# Shaping a nanobody against the MsrB domain

The target is the MsrB domain of peptide methionine sulfoxide reductase MsrA/MsrB from Helicobacter pylori.

Target sequence: DEVLKKKLTKLQYEVTQNKHTEKPFENEYYNKEEEGIYVDITTGEPLFSSADKYDSGCGWPSFSKPINKDVVKYEDDESLNRKRIEVLSRIGKAHLGHVFNDGPKELGGLRYCINSAALRFIPL

Starting nanobody, numbered sequentially along the chain: EVQLVESGGGLVQPGRSLTLSCAASGFISSLEYLGWYRQAPGKQRELVAAIAGGTIYYADSVKGRFTISRDNAKNSIYLQMNSLRPEDTALYYCAASDDTEGPYYWGQGTQVTVSS

Structure prediction before any mutation:
């Protein structure tokens, strides 16, 4: 925790450790189109690939699936008027965002809406 | 729990304007995401404009031509579409959510056709 506070910006820490949600459409990766991978900002674990990134209109980077199914974990989130499914990184247990079932059917029907502050982009 | 009904679509000539309206059955003042999407035949549905968490967003293809607005007193969301192009032809959907992570409630859509 003290290592993370030194390593991370305040926004990165608050998002990953305290489940804060960054501003829509005003975050680093929501419209990024460069080829590469997105890793857990806290551990460096690869989480998402640019190949699975798409424009969902949700204001944060959106992916149809994680780079491997095993790199993320899921928890129920009942903090709003409706239940959402929280997505956490496997190793770092960082809050990443949420997954929804309204994604493109041809890509599997899922929308991973992920905070940019939880990710670091590594170009090919 | 929130119902959305779009209106204002139709057939218009290129270069003309059209205003879409979306009436909500619930309080839009309690909603954190208000948006307009469109879907052309054979294409994925795409975000056109949104008001989310105090931020207003426009797709690059419509910046400077379209304006999203809200009227909390009338429980309504609007899309003003100016300088319409054939490429804007699509079924337009109003969408909303009680959080900023994208839409949850959807309308049935209103058709906009831009053709000479």
């Amino acid at each position: 925790d003290e290592v993370l506070k030194k390593k991370l910006t305040k926004l990165q820490y608050e998002v990953t450790q305290n489940k804060h949600t960054e501003k829509p459409f005003e975050n680093e990766y929501y419209n990024k189109e460069e080829e590469g991978i997105y890793v857990d900002i806290t551990t460096g674990e690869p989480l998402f690939s640019s190949a699975d990134k798409y424009d969902s209109g949700c204001g944060w980077p959106s992916f149809s699936k994680p780079i491997n199914k095993d790199v993320v974990k899921y928890e129920d989130d009942e903090s709003l008027n409706r239940k959402r499914i929280e997505v956490l990184s496997r190793i770092g247990k960082a809050h990443l965002g949420h997954v929804f079932n309204d994604g493109p059917k041809e890509l599997g029907g899922l929308r991973y809406c992920i905070n940019s502050a939880a990710l670091r982009f590594i170009p090919l | 729990e929130v119902q959305l009904v779009e209106s204002g679509g139709g057939l218009v000539q290129p270069g003309r304007s059209l205003t879409l309206s979306c009436a909500a059955s619930g309080f839009i003042s309690s909603l954190e995401y208000l948006g307009w999407y469109r879907q052309a035949p054979g294409k994925q549905r795409e975000l056109v404009a949104a008001i989310a968490g105090g931020t207003i967003y426009y797709a690059d293809s419509v910046k400077g031509r379209f304006t999203i607005s809200r009227d909390n007193a009338k429980n309504s969301i609007y899309l003003q579409m100016n300088s319409l192009r054939p490429e804007d032809t699509a079924l337009y959907y109003c969408a909303a959510s009680d959080d900023t992570e994208g839409p949850y409630y959807w309308g049935q859509g209103t058709q906009v056709t831009v053709s000479s």

All structures and binding effects here are model predictions, so experiments might show something different.

## CDR1 and CDR3

The first mutant replaces Y with D at position 33, in the nanobody's CDR1. The starting design has no reliable placement on the target, so Y33 has no contacts to go by. Is this mutant worth pursuing for binding?

No, it is predicted to bind worse. It cannot be placed reliably either, so contacts do not explain the cost of trading a large aromatic side chain for a short acid. The starting design remains the running best.

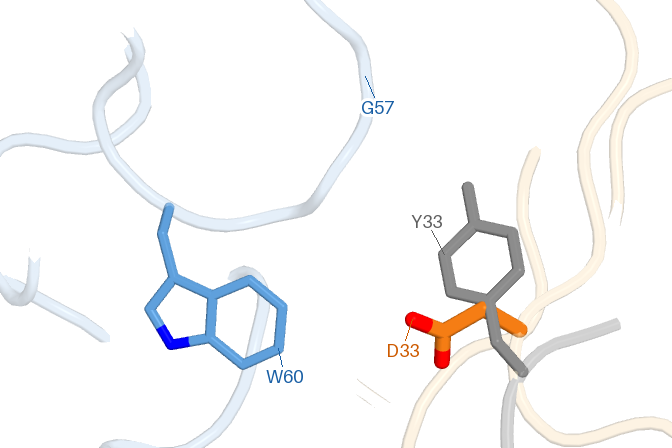
Y to D at position 33, with the old side chain in gray, the new one in orange, and target G57 and W60 in blue. Here and below, any dashes link polar atoms that lie close in one sampled model; the description keeps to bonds found in a majority of the models.

Two replacements come together in CDR3: D to E at position 98 and T to V at position 100. Neither old residue has a dependable partner on the target. What does the pair do to the strength of the complex?

It strengthens the modelled complex, and both replacements enter the running best. The nanobody now adopts a defined pose, in which its E98 forms a salt bridge with target R82 and its V100 rests against target W60. The longer acid may reach the arginine more easily, while exchanging a hydroxyl for a methyl may suit the tryptophan ring. Either replacement, or both, could be responsible.

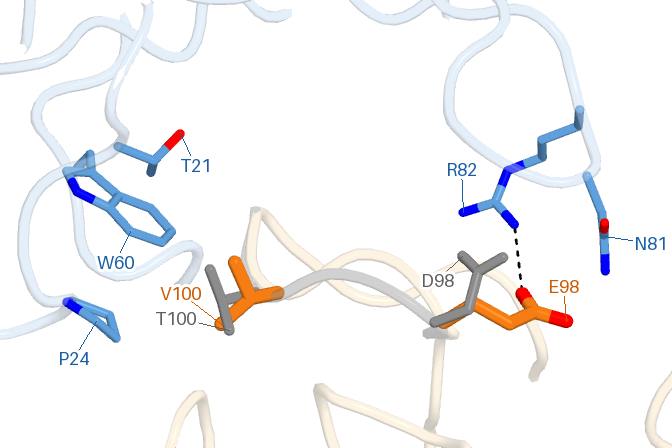
D to E at position 98 and T to V at position 100, shown with target T21, P24, W60, N81 and R82.

In this pose, nanobody Y33 makes a hydrogen bond to the backbone of target G57. Does a mutant with Y to T at position 33 retain less affinity than the running best?

Yes, it is predicted to retain less, and the replacement is dropped. The pose becomes uncertain again. Threonine has a hydroxyl too, but probably holds it too close to the nanobody's own backbone to span the gap.

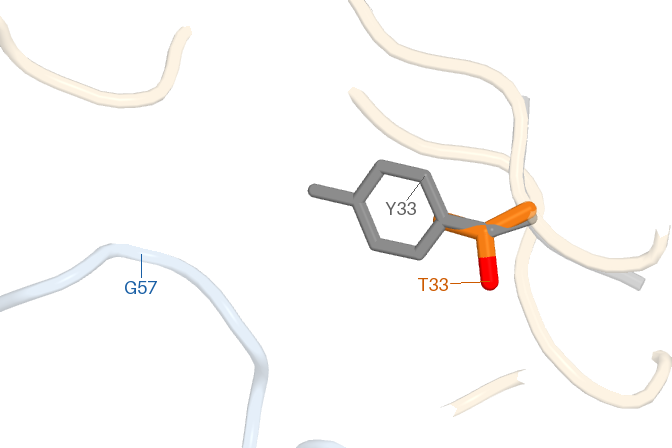
Y to T at position 33, shown with target G57.

## Around target F25, R82 and R84

Nanobody A50, in CDR2, lies against target F25, while S97, in CDR3, hydrogen-bonds to target R82. What is the binding outcome of A to Y at position 50 together with S to V at position 97?

A predicted reduction, so neither is kept. The mutant has no trustworthy pose. Tyrosine may be too bulky for a space that fits alanine, and valine cannot make serine's side-chain hydrogen bond, but the two effects cannot be separated here.

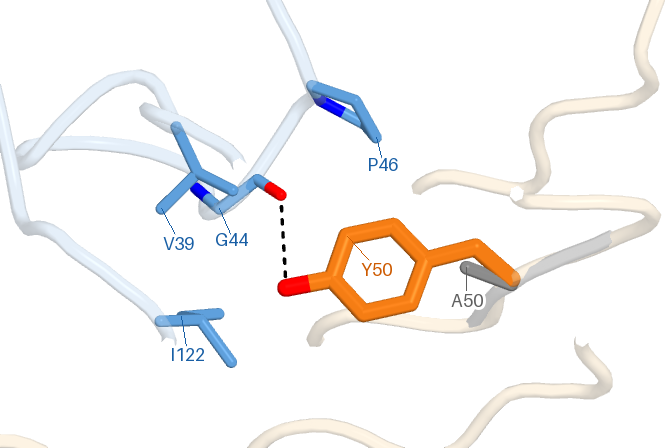
A to Y at position 50, with the old nanobody laid onto the new pose and target V39, G44, P46 and I122 drawn.

Further along CDR3, Y104 leans on target R82. With Y to R at position 104, is binding tightened or loosened?

Loosened, by the look of the prediction, and Y104 stays. No clear binding arrangement emerges. An aromatic ring is a good neighbor for arginine's flat, positively charged end, whereas a second arginine may bring repulsion.

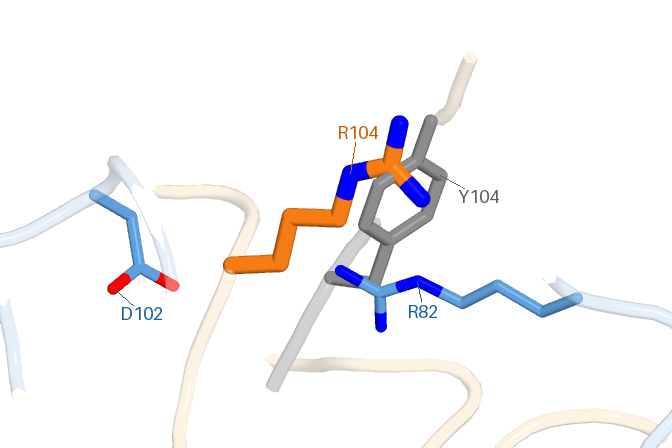
Y to R at position 104, shown with target R82 and D102.

The next mutant combines D to F at position 99 with E to W at position 101. Both of these CDR3 acids form salt bridges with target R84, and D99 also packs against target L80 and R84. Nanobody E101 touches target W60, F100 and C113, hydrogen-bonds to H98 and makes a backbone hydrogen bond to R111. True or false: this mutant binds less tightly than the running best.

True, it is computed to bind less tightly, and both acids are retained. The nanobody no longer has a convincing position on the target. Despite the hydrophobic residues nearby, the large rings probably crowd the site and leave target R84 without its charge partners. How much each replacement contributes is unknown.

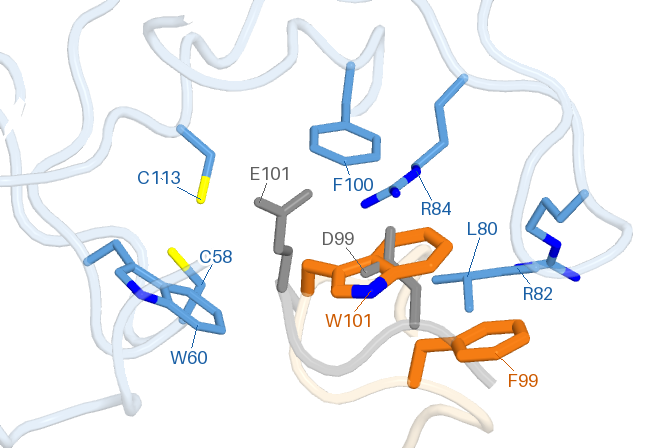
D to F at position 99 and E to W at position 101, shown with target C58, W60, L80, R82, R84, F100 and C113.

Return to nanobody Y104 and its contact with target R82. Y to D at position 104 exchanges the ring for a negative charge. Is this mutant worth pursuing for binding?

No, it is expected to bind worse, and the running best is unchanged. The pose is too uncertain to show any new salt bridge. Since both a positive and a negative residue do worse here, the size and flat surface of tyrosine seem to matter more than charge.

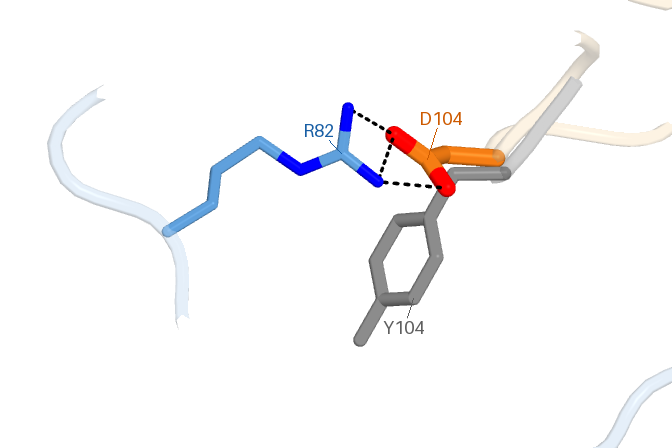
Y to D at position 104, shown with target R82.

## Around target W60 and P24

Nanobody V100 sits against target W60, and V to I at position 100 makes that side chain one carbon larger. What does this do to the strength of the complex?

Nothing notable in the prediction, so V100 stays. Isoleucine keeps the contact with target W60 and also reaches P24. Elsewhere, nanobody Q44 meets target P104 and nanobody Y57 meets target Y30, while E101 stops packing against target H98. Added contacts need not add up to better predicted binding.

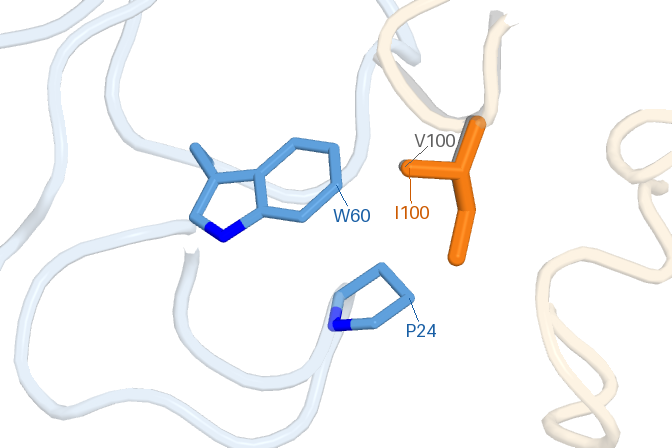
V to I at position 100, shown with target P24 and W60.

Now take A to L at position 52, in CDR2, together with V to Y at position 100. The alanine touches target P24 and the valine touches target W60. Does this mutant retain less affinity than the running best?

Yes, its predicted affinity is lower, and neither replacement is carried forward. There is no dependable pose to inspect. Both side chains grow where the surfaces already meet, so crowding at one or both positions is a plausible cause.

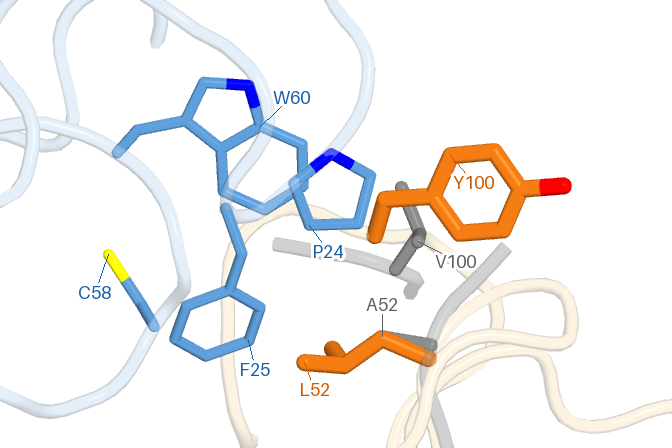
A to L at position 52 and V to Y at position 100, shown with target P24, F25, C58 and W60.

Also in CDR2, T55 rests against target E26. What is the binding outcome of T to V at position 55?

A predicted improvement, and this mutant becomes the running best. V55 touches target P24 as well as E26, and nanobody Y57 gains a contact with target Y30. Valine has nearly the shape of threonine without the hydroxyl, which probably suits the proline ring and the nonpolar part of the glutamate.

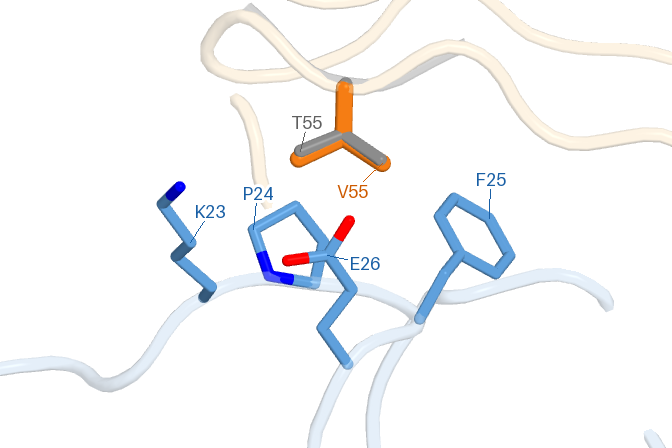
T to V at position 55, shown with target K23, P24, F25 and E26.

## The target loops facing CDR1 and CDR2

Nanobody Y33 still hydrogen-bonds to the backbone of target G57. With Y to R at position 33, is binding tightened or loosened?

Tightened, and by a large margin in the prediction, so R33 joins the running best. It hydrogen-bonds to the backbone of both target G57 and C58 and packs against C58. The gain comes despite lost packing between nanobody Y57 and target Y30, and between nanobody E101 and target H98.

Arginine carries several hydrogen-bond donors at the end of a long side chain, a good match for exposed backbone carbonyls. Reach and hydrogen-bond donation would explain the whole series: aspartate and threonine fall short, tyrosine reaches the loop, and arginine engages more of it.

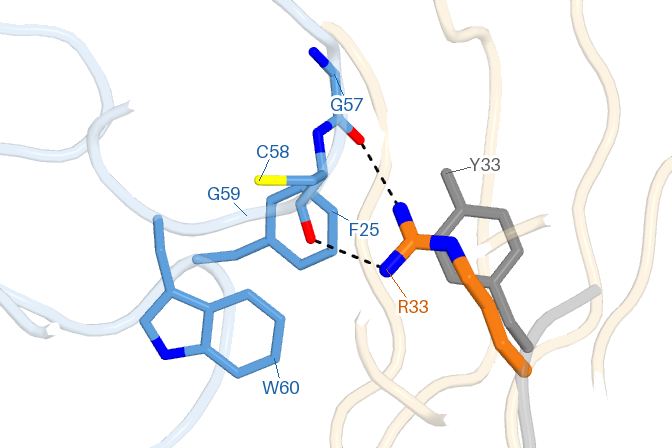
Y to R at position 33, shown with target F25, G57, C58, G59 and W60.

In the running best, nanobody V55 now lies against target K23 and E26. True or false: a mutant with V to H at position 55 binds less tightly.

True, it is predicted to bind far less tightly, and V55 stays. Histidine touches target K23 and P24 but loses E26. CDR3 contacts shift too: E98 adds packing and a backbone hydrogen bond with target R82, D99 gains a salt bridge to R82 but leaves target L80, and Y104 comes away from R82.

These mixed changes do not readily explain so large a drop. The larger, polar ring may simply fit poorly where compact, nonpolar valine does best.

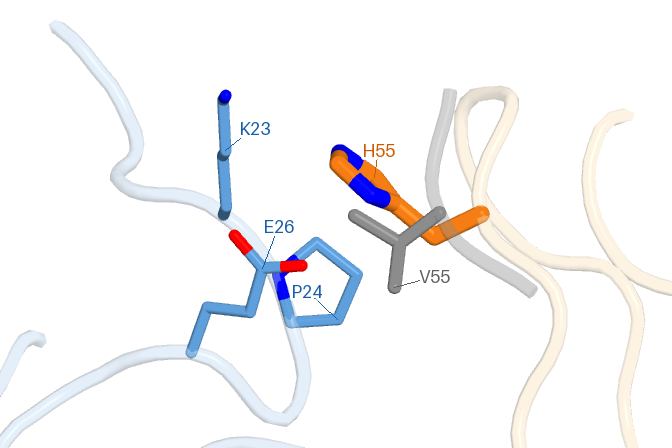
V to H at position 55, shown with target K23, P24 and E26.

Nearby in CDR2, Y57 packs against target F25. Is the mutant with Y to A at position 57 worth pursuing for binding?

No, its modelled binding is worse, so Y57 is kept. Alanine still touches target F25, but nanobody R33 loses its hydrogen bond to target G57, V55 leaves target E26, and D99 no longer packs against target R84. New contacts form from nanobody E98 and P103 to target R82, and from E101 to target T21, apparently without compensating. The tyrosine ring may help set the angle at which the whole nanobody sits.

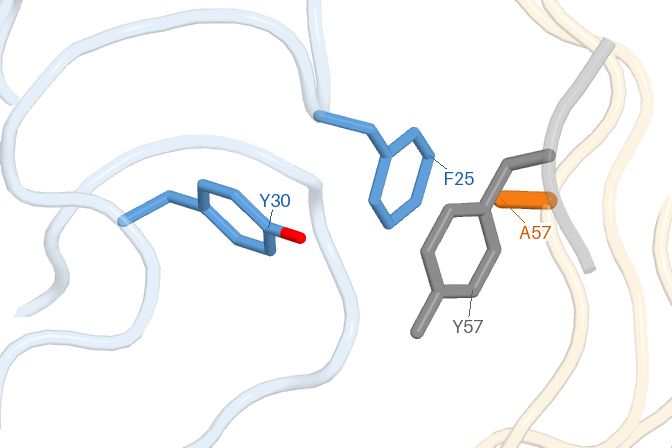
Y to A at position 57, shown with target F25 and Y30.

## CDR3 beside target F100 and R111

Nanobody G102 only grazes target C58 and R111. What does G to I at position 102 do to the strength of the complex?

It strengthens the predicted complex, and I102 is carried forward. The new side chain lies against target F100 and D102, and nanobody E98 adds packing against target R82. Isoleucine probably fills space that glycine leaves empty, and it may also make the loop less flexible.

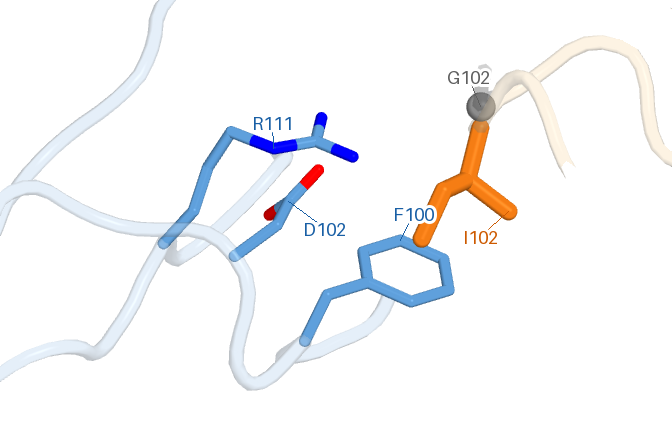
G to I at position 102, shown with target F100, D102 and R111.

Its neighbor E101 nestles among target W60, F100 and C113, with a salt bridge to R84, a hydrogen bond to H98 and a backbone hydrogen bond to R111. Does a mutant with E to N at position 101 retain less affinity than the running best?

Yes, it is predicted to retain far less, and E101 stays. This single replacement leaves the nanobody without a reliable pose. Asparagine is shorter and neutral, so it cannot form the salt bridge and may not reach the histidine. Being polar is apparently not enough here.

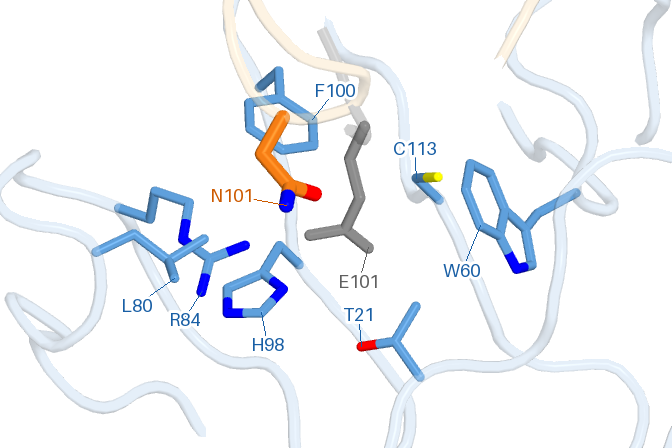
E to N at position 101, shown with target T21, W60, L80, R84, H98, F100 and C113.

## The interface as a whole

The best design overall carries Y to R at position 33, T to V at position 55, D to E at position 98, T to V at position 100 and G to I at position 102. It has a confidently modelled interface and is predicted to bind far better than the starting nanobody.

Its sequence: EVQLVESGGGLVQPGRSLTLSCAASGFISSLERLGWYRQAPGKQRELVAAIAGGVIYYADSVKGRFTISRDNAKNSIYLQMNSLRPEDTALYYCAASEDVEIPYYWGQGTQVTVSS

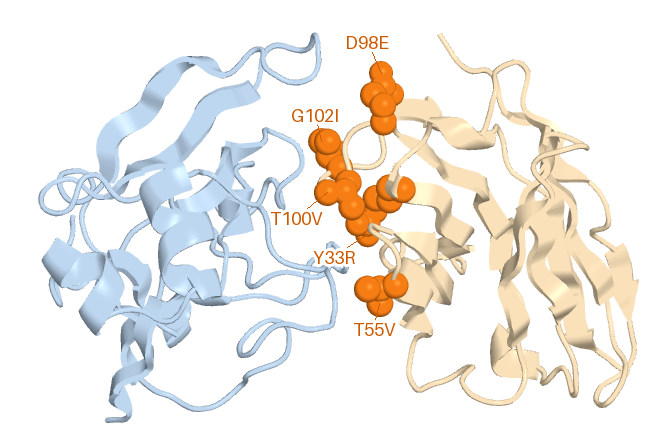
The whole final complex, with the target in pale blue, the nanobody in pale orange and the side chains that differ from the start as orange spheres.

The predictions favor an acidic CDR3 facing the target's arginines, with E98 paired to target R82, and D99 and E101 paired to target R84. The evidence is clearest for glutamate at position 101. Nonpolar side chains flank it: valine or isoleucine at position 100 against target W60, and isoleucine at position 102 against target F100. Nanobody Y104 offers target R82 an aromatic surface, and Y105, which is untested, hydrogen-bonds to the same arginine.

Outside CDR3, they favor a long hydrogen-bond donor at position 33, with arginine the best of those tried, to reach the backbone of target G57 and C58. Position 55 suits a compact nonpolar residue beside target K23 and E26. Position 57 suits a tyrosine ring on target F25, which the untested framework residue L47 also touches.

The predictions argue against short side chains at positions 33 and 57, histidine at 55, asparagine at 101, and either arginine or aspartate at 104. Bulky replacements at positions 50, 52 and 99 to 101, and valine at 97, also look unfavorable, although that evidence comes only from paired replacements.